# A minibinder against a helix-turn-helix protein

The target was an HTH cro/C1-type domain-containing protein from Xanthomonadales, possibly represented here by just one domain. Its binding site spanned several helices and the neighboring loops, and the binder was an 84-residue miniprotein. Every structure and binding outcome here was computed, and none was measured.

Target sequence: MAGPGQPSLFARRLRQARERAALSQYELGLRAGLDASVAGPRINQYENGVHEPRQQTAQQIADALGIPPAFFYTGDDDLARLLLAWPGLSKEKRRKVADLVDGKSKAVTPAAPAKKRVRRKP

Starting binder: MIEKLKEIQKALGEVNLDKLEELIEYLKEEAKKFPKEYQKIFDKKIKELEYHYKNSGPKETEPKYKAINEIFNFVKKILKKLEQ

A model of the two together, with the target as the first chain:
């Protein structure tokens, strides 16, 4: 049984995401589909490391928070920060991230003029 | 005051019902420090929470959490207004 002190990774990430969303434990539980009689207590248990929710429940909580469920299991703070930002990125920005990862980055465009067909529209 | 309200919101967001009496006393003390325009509403909501604390059974958690959440959302509204 986890005592006070060092919460699990899941517990810490859950609290972080919930507080960022400005939701109480009760409100989060309701949005995640938990019955009203247990919504607050269940989220409180998860945030204090009493136990970790099953995968389906973790997914429901992530959906209620609008974040990828991977956030709850990501120990790398930089990756976790990216995961929090991910849902808000436009398709263009997501493509740019993919290009960086694939090595199709910000190469300096050669100065030589490309052969052009010039089209003018009035 | 915004920082204090954020501390209060944090406390209301992660309530351990075993320590509800301590939360109620904390809220009563902090309510005295609010601008007068908010104190009446805050006191009313604290009284509702205190009523459920005294009159609901130990296994009847939902009325307590609902009352706490009412206070949480009130603080959230104040914060949103102050941060405009």
């Amino acid at each position: 049984m986890a005592g006070p002190g060092q919460p699990s990774l899941f517990a810490r990430r859950l609290r972080q995401a919930r507080e960022r969303a400005a939701l109480s434990q009760y409100e989060l539980g309701l949005r995640a589909g938990l019955d009203a009689s247990v919504a607050g207590p269940r989220i409180n248990q998860y945030e204090n490391g009493v136990h970790e929710p099953r995968q389906q429940t973790a997914q429901q909580i992530a959906d209620a928070l609008g974040i990828p469920p991977a956030f709850f299991y990501t120990g790398d703070d930089d990756l976790a920060r990216l995961l929090l930002a991910w849902p808000g990125l436009s398709k263009e920005k997501r493509r740019k991230v993919a290009d960086l990862v694939d090595g199709k980055s910000k190469a300096v465009t050669p100065a030589a003029p490309a052969k052009k067909r010039v089209r003018r529209k009035p | 005051m915004i920082e204090k309200l954020k501390e209060i919101q944090k406390a209301l967001g992660e309530v351990n019902l075993d320590k509800l009496e301590e939360l109620i006393e904390y809220l009563k003390e902090e309510a005295k420090k609010f601008p007068k325009e908010y104190q009446k509403i805050f006191d009313k909501k604290i009284k509702e929470l205190e009523y459920h604390y005294k009159n609901s059974g130990p296994k009847e958690t939902e009325p307590k959490y609902k009352a706490i959440n009412e206070i949480f959302n009130f603080v959230k509204k104040i914060l949103k207004k102050l941060e405009q």

In the starting model, the binder's helix 4 lay across target A22, L23, S24, Y26, A36, G40 and P41. The end of helix 1 and the following loop met target R15, R18 and Q25. Changes were always made in the binder, and each mutant was compared with the baseline, the best design up to that point.

## Helix 4 and the loop

The first mutant changed F to L at position 72, where the ring had rested on target A22, L23 and S24. In the prediction, this seemed to hurt binding badly. No reliable complex emerged, suggesting that leucine could not replace the broad aromatic face.

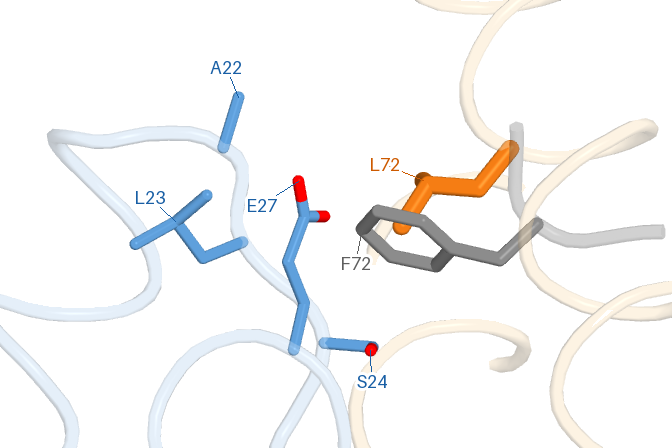
F to L at position 72 is shown with target A22, L23, S24 and E27, with the old side chain gray, the new one orange and target residues blue. In every panel, a dashed line is a polar contact in that particular model; the text goes by what most predictions agree on, which may be fewer bonds.

Next came K to N at position 66, whose lysine had lain against target Y26. The change was predicted to weaken binding greatly. The binder's placement became uncertain, perhaps because asparagine lacks the long carbon chain that lysine can lay along a ring.

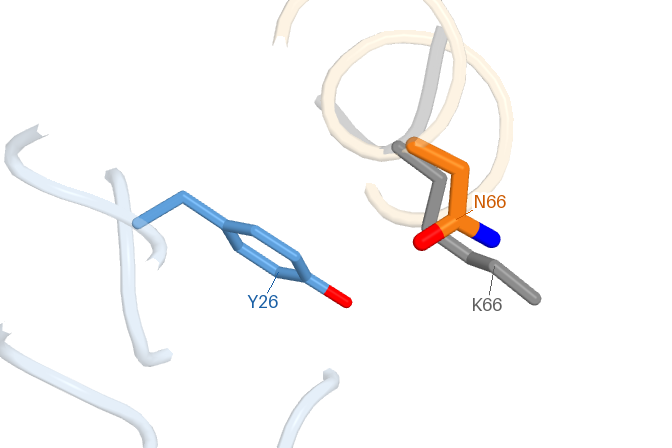
K to N at position 66, overlaid on the earlier pose, is shown with target Y26.

In the loop, V to L at position 15 replaced a residue that had only grazed target Q25 and N44. Carrying it, the binder formed a far weaker predicted interaction than the baseline. No dependable arrangement was found, and valine's faint contacts did not explain why.

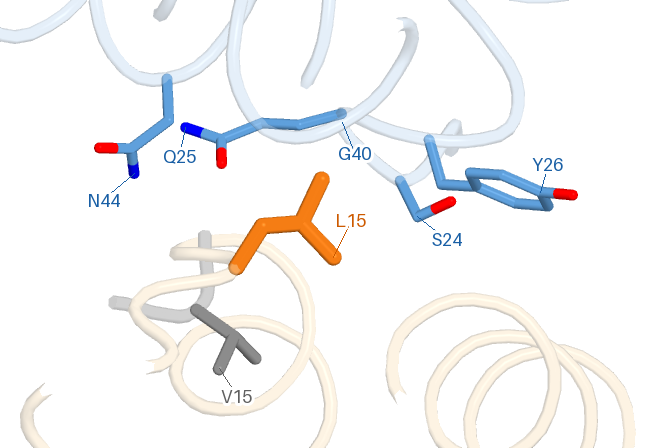
V to L at position 15, overlaid on the earlier pose, is shown near target Q25, Y26 and N44.

F to V at position 72 again replaced the ring covering target A22, L23 and S24. The modelled interaction was severely undermined, with no trustworthy pose. As with leucine, a smaller hydrophobic side chain was apparently not enough.

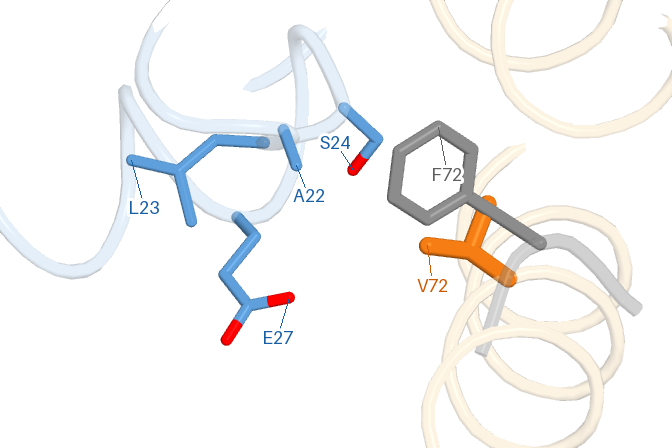
F to V at position 72 is shown with target A22, L23, S24 and E27.

One mutant combined E to D at position 62 with K to P at position 76. Binder E62 had touched target A36, while K76 had contacted target A22 and hydrogen-bonded to its backbone. In this model, the pair left the binder much worse at binding, without a settled position. Proline disrupts helices and aspartate has less reach than glutamate, but the two effects could not be separated.

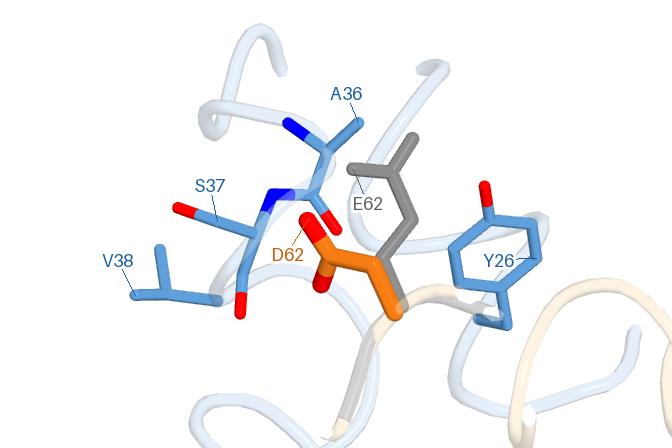
E to D at position 62, overlaid on the earlier pose, is shown near target Y26, A36 and S37.

## The loop and the target's polar patch

E to H at position 14 replaced a glutamate that had formed a salt bridge with target R15 and touched Q25, while sitting near the like-charged E19. This variant was predicted to bind far better and became the baseline. Histidine hydrogen-bonded to target R15, Q25, E47 and N48, and lay against R15, Q25 and E47. Its ring can both donate and accept hydrogen bonds, which probably suited this mixed polar patch, and the repulsion from E19 was gone.

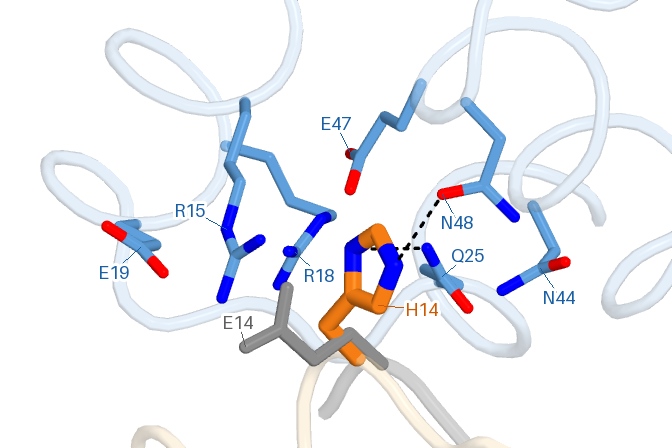
E to H at position 14 is shown among target R15, E19, Q25, E47 and N48.

The next mutant paired V to F at position 15 with K to I at position 66. The backbone of binder V15 now hydrogen-bonded to target N44, and K66 still leaned on target Y26. Together the changes seemed to hurt predicted binding greatly. Both contacts survived, so they offered no explanation, and neither change could be singled out.

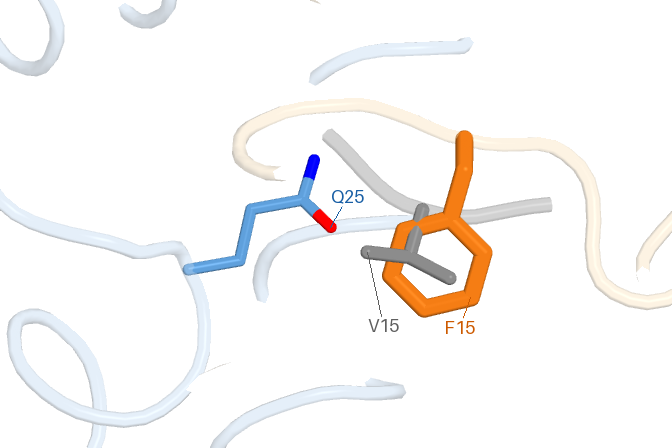
V to F at position 15 is shown with target Q25.

## The contact face of helix 4

Y to R at position 65 replaced a ring nestled against target Y26, G40 and P41. The computation predicted much weaker binding and gave no convincing complex. A flexible, charged side chain was probably a poor match for a surface made of rings and exposed backbone.

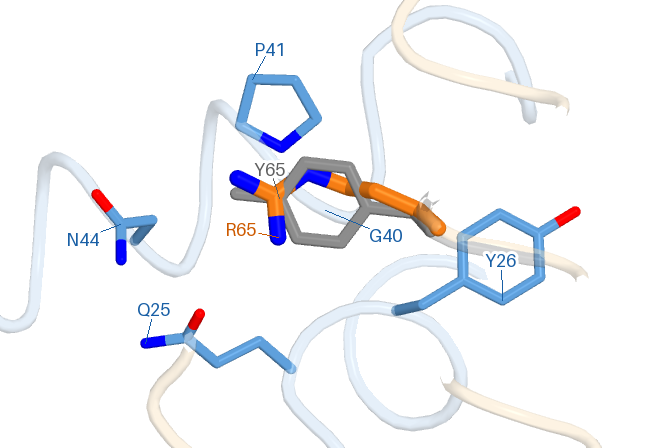
Y to R at position 65, overlaid on the earlier pose, is shown with target Y26, G40, P41 and N44.

K to R at position 76 altered the lysine that touched target A22 and bonded to its backbone, close to the positive target R31. With this change, the predicted interaction was stronger than the baseline's, and the mutant took its place. Arginine kept the backbone hydrogen bond and, in this model, was no longer close to R31. Reduced repulsion may have helped, and later models also showed a salt bridge to target E27.

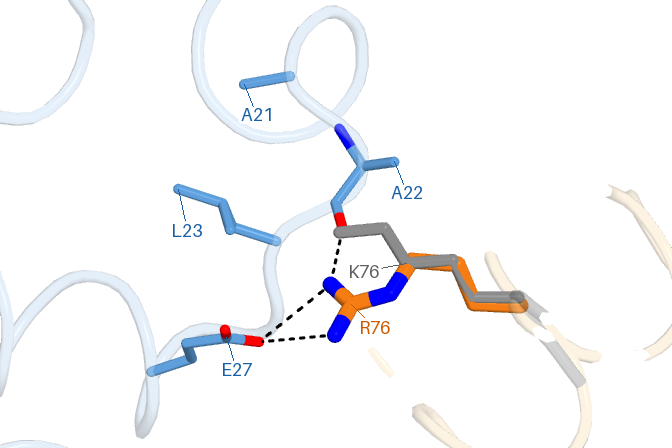
K to R at position 76 is shown with target A21, A22, L23 and E27.

Y to N at position 65 was then combined with N to Y at position 73. Binder Y65 had covered target Y26, G40 and P41, whereas N73 had no consistent partner. The computed interaction was badly undermined, and the binder could not be placed reliably. Losing the ring at 65 was a plausible cause, though position 73 may have contributed.

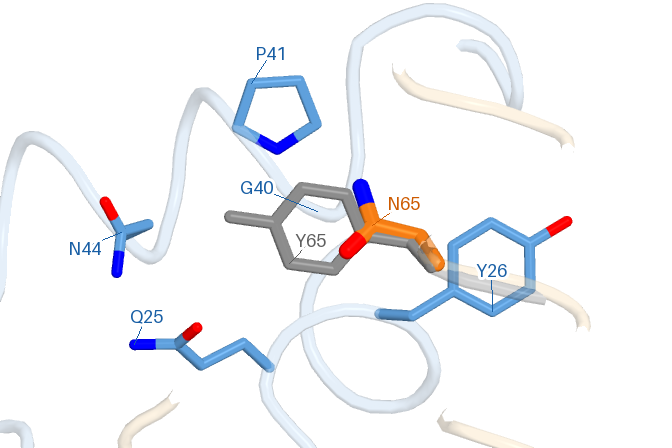
Y to N at position 65, overlaid on the earlier pose, is shown with target Y26, G40, P41 and N44.

## Helix 1, the loop and position 69

Another mutant carried K to Y at position 10 and H to S at position 14. Binder K10 had touched target E19, and H14 had lain against target R15 while bonding to Q25, E47 and N48. In the model, this binder appeared far worse at binding. Tyrosine still touched E19, and serine bonded to R15 and touched Q25 but missed E47 and N48. Serine's short reach was a likely cause, although it was not tested alone.

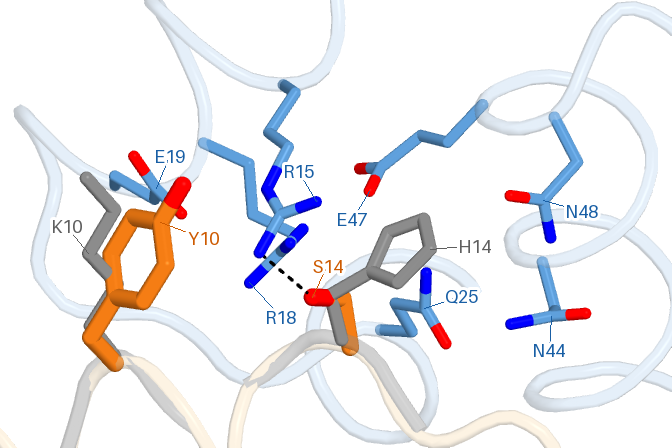
H to S at position 14 and K to Y at position 10 are shown with target R15, E19, Q25, E47 and N48.

K to R at position 10 also replaced the lysine beside target E19. This variant brought no clear predicted gain or loss, so the baseline stayed. Arginine formed a salt bridge with E19 but also approached the positive target R15, and the two effects may have cancelled.

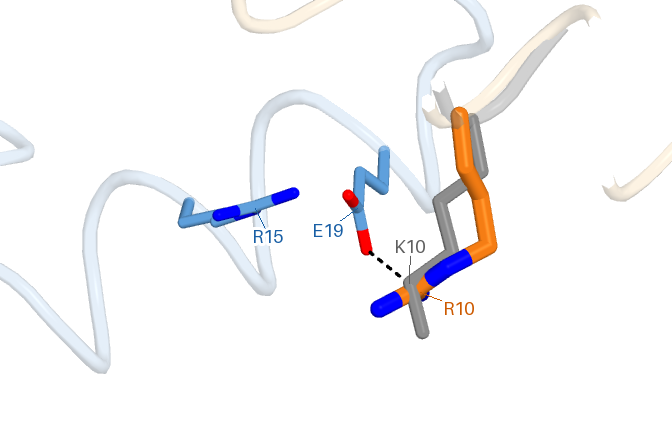
K to R at position 10 is shown with target R15 and E19.

A to M at position 11 came with N to H at position 69. Binder A11 had no lasting target contact, while N69 had hydrogen-bonded to target S24 and touched Y26. The pair seemed to help predicted binding, and both changes entered the baseline. Histidine preserved those contacts and added packing against target E27, whereas methionine stayed clear of the target. The wider contact could explain the gain, but an indirect effect of methionine remained possible.

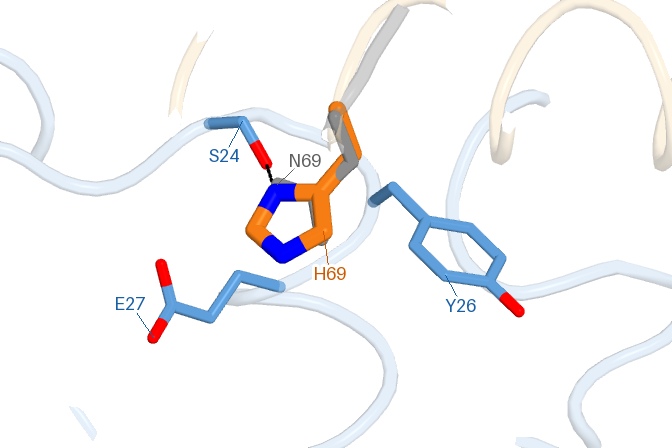
N to H at position 69 is shown with target S24, Y26 and E27.

H to I at position 14 replaced the ring that touched target R15 and bonded to Q25, E47 and N48. It was predicted to weaken binding sharply, and isoleucine retained only packing against Q25. Elsewhere, binder V15 took over the contact with target G40 from Y65, and binder R76 came near target R31. This patch seemed to need polar atoms as well as bulk.

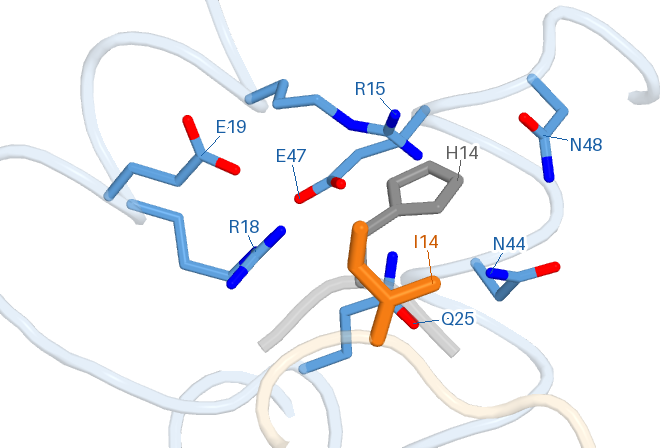
H to I at position 14 is shown among target R15, Q25, E47 and N48.

V to H at position 15 changed a residue whose backbone by now bonded to both target Q25 and N44. The mutant's modelled interaction was far weaker than the baseline's. Histidine pressed against Q25 and Y26 and kept the Q25 bond, but lost the one to N44. Every replacement tried here was larger than valine, so extra bulk may have disturbed the loop's fit.

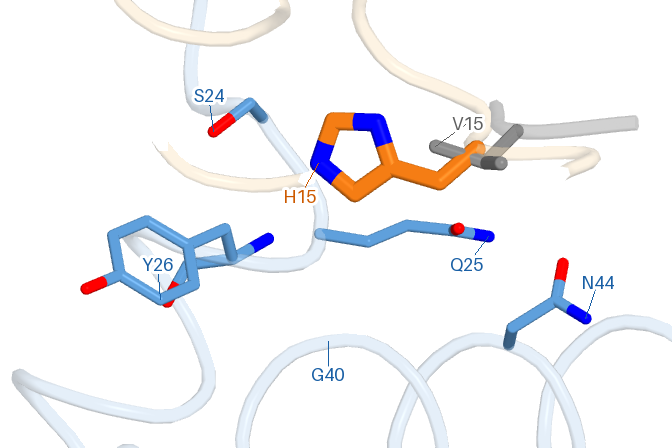
V to H at position 15 is shown near target Q25, Y26, G40 and N44.

## The aromatic residues of helix 4

Y to R at position 65 was tried again in the newer baseline, where tyrosine touched target N44 as well as Y26, G40 and P41. The predicted interaction was severely undermined, with no credible pose. The gains elsewhere apparently could not compensate for losing this ring.

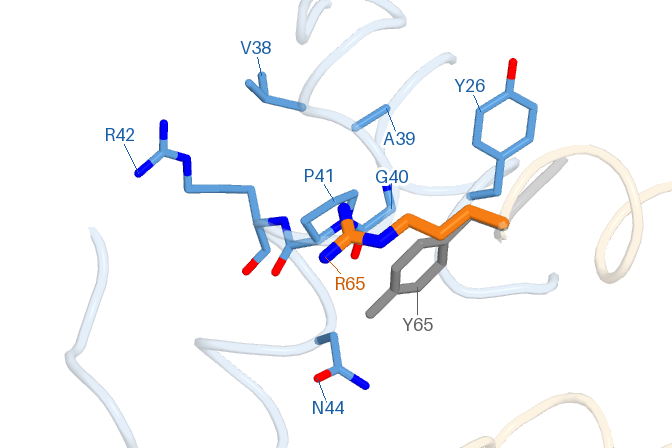
Y to R at position 65, overlaid on the earlier pose, is shown with target Y26, G40, P41 and N44.

F to L at position 72 was paired with R to N at position 76. Binder F72 had covered target A22, L23 and S24, while R76 had bonded to the A22 backbone and formed a salt bridge with E27. In this model, the binder was left much worse at binding, and its position was unresolved. The leucine change alone had done the same earlier, so asparagine's share was unknown.

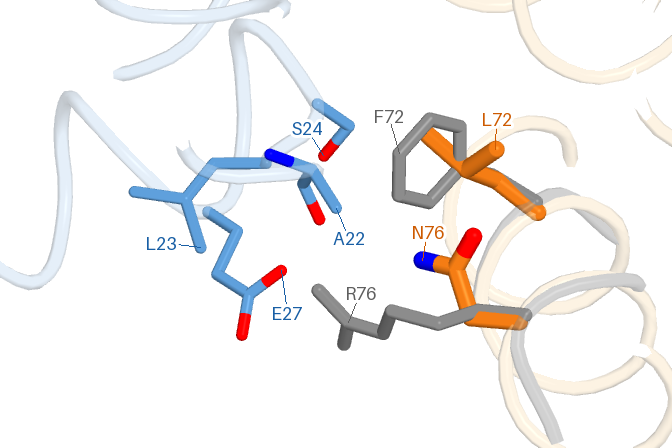
F to L at position 72 and R to N at position 76, overlaid on the earlier pose, are shown with target A22, L23, S24 and E27.

## The interface as a whole

The best design carried A to M at position 11, E to H at position 14, N to H at position 69 and K to R at position 76. It was predicted to bind far better than the starting design, with a confidently modelled interface.

Final binder: MIEKLKEIQKMLGHVNLDKLEELIEYLKEEAKKFPKEYQKIFDKKIKELEYHYKNSGPKETEPKYKAIHEIFNFVRKILKKLEQ

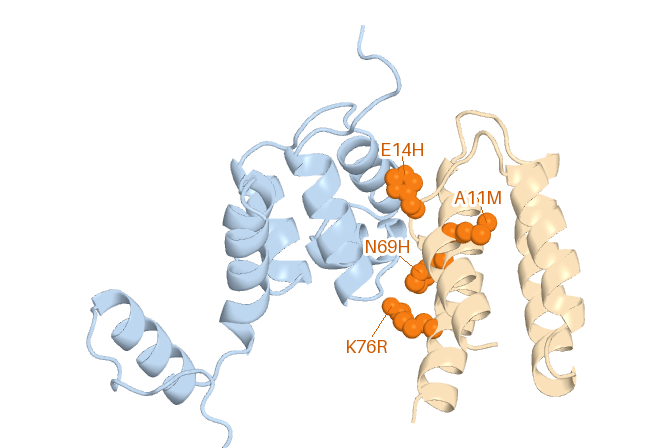
The final complex is shown with the target pale blue, the binder pale orange and the side chains that differ from the start as orange spheres.

On helix 4, the predictions favored aromatic rings at binder positions 65 and 72: tyrosine against target Y26, G40 and P41, and phenylalanine over target A22, L23 and S24. They also favored lysine at 66 along target Y26 and arginine at 76 reaching the target's A22 backbone and E27. Histidine at 69, beside target S24, Y26 and E27, was supported only together with methionine at 11.

In the loop, they favored histidine at 14, bonding to target Q25, E47 and N48, and a compact valine at 15, while binder G13 supplied backbone bonds to target R18 and Q25. Position 10 accepted lysine or arginine beside target E19. The predictions argued against giving up either aromatic ring, putting asparagine at 66, enlarging residue 15, or placing an acidic or purely hydrophobic side chain at 14.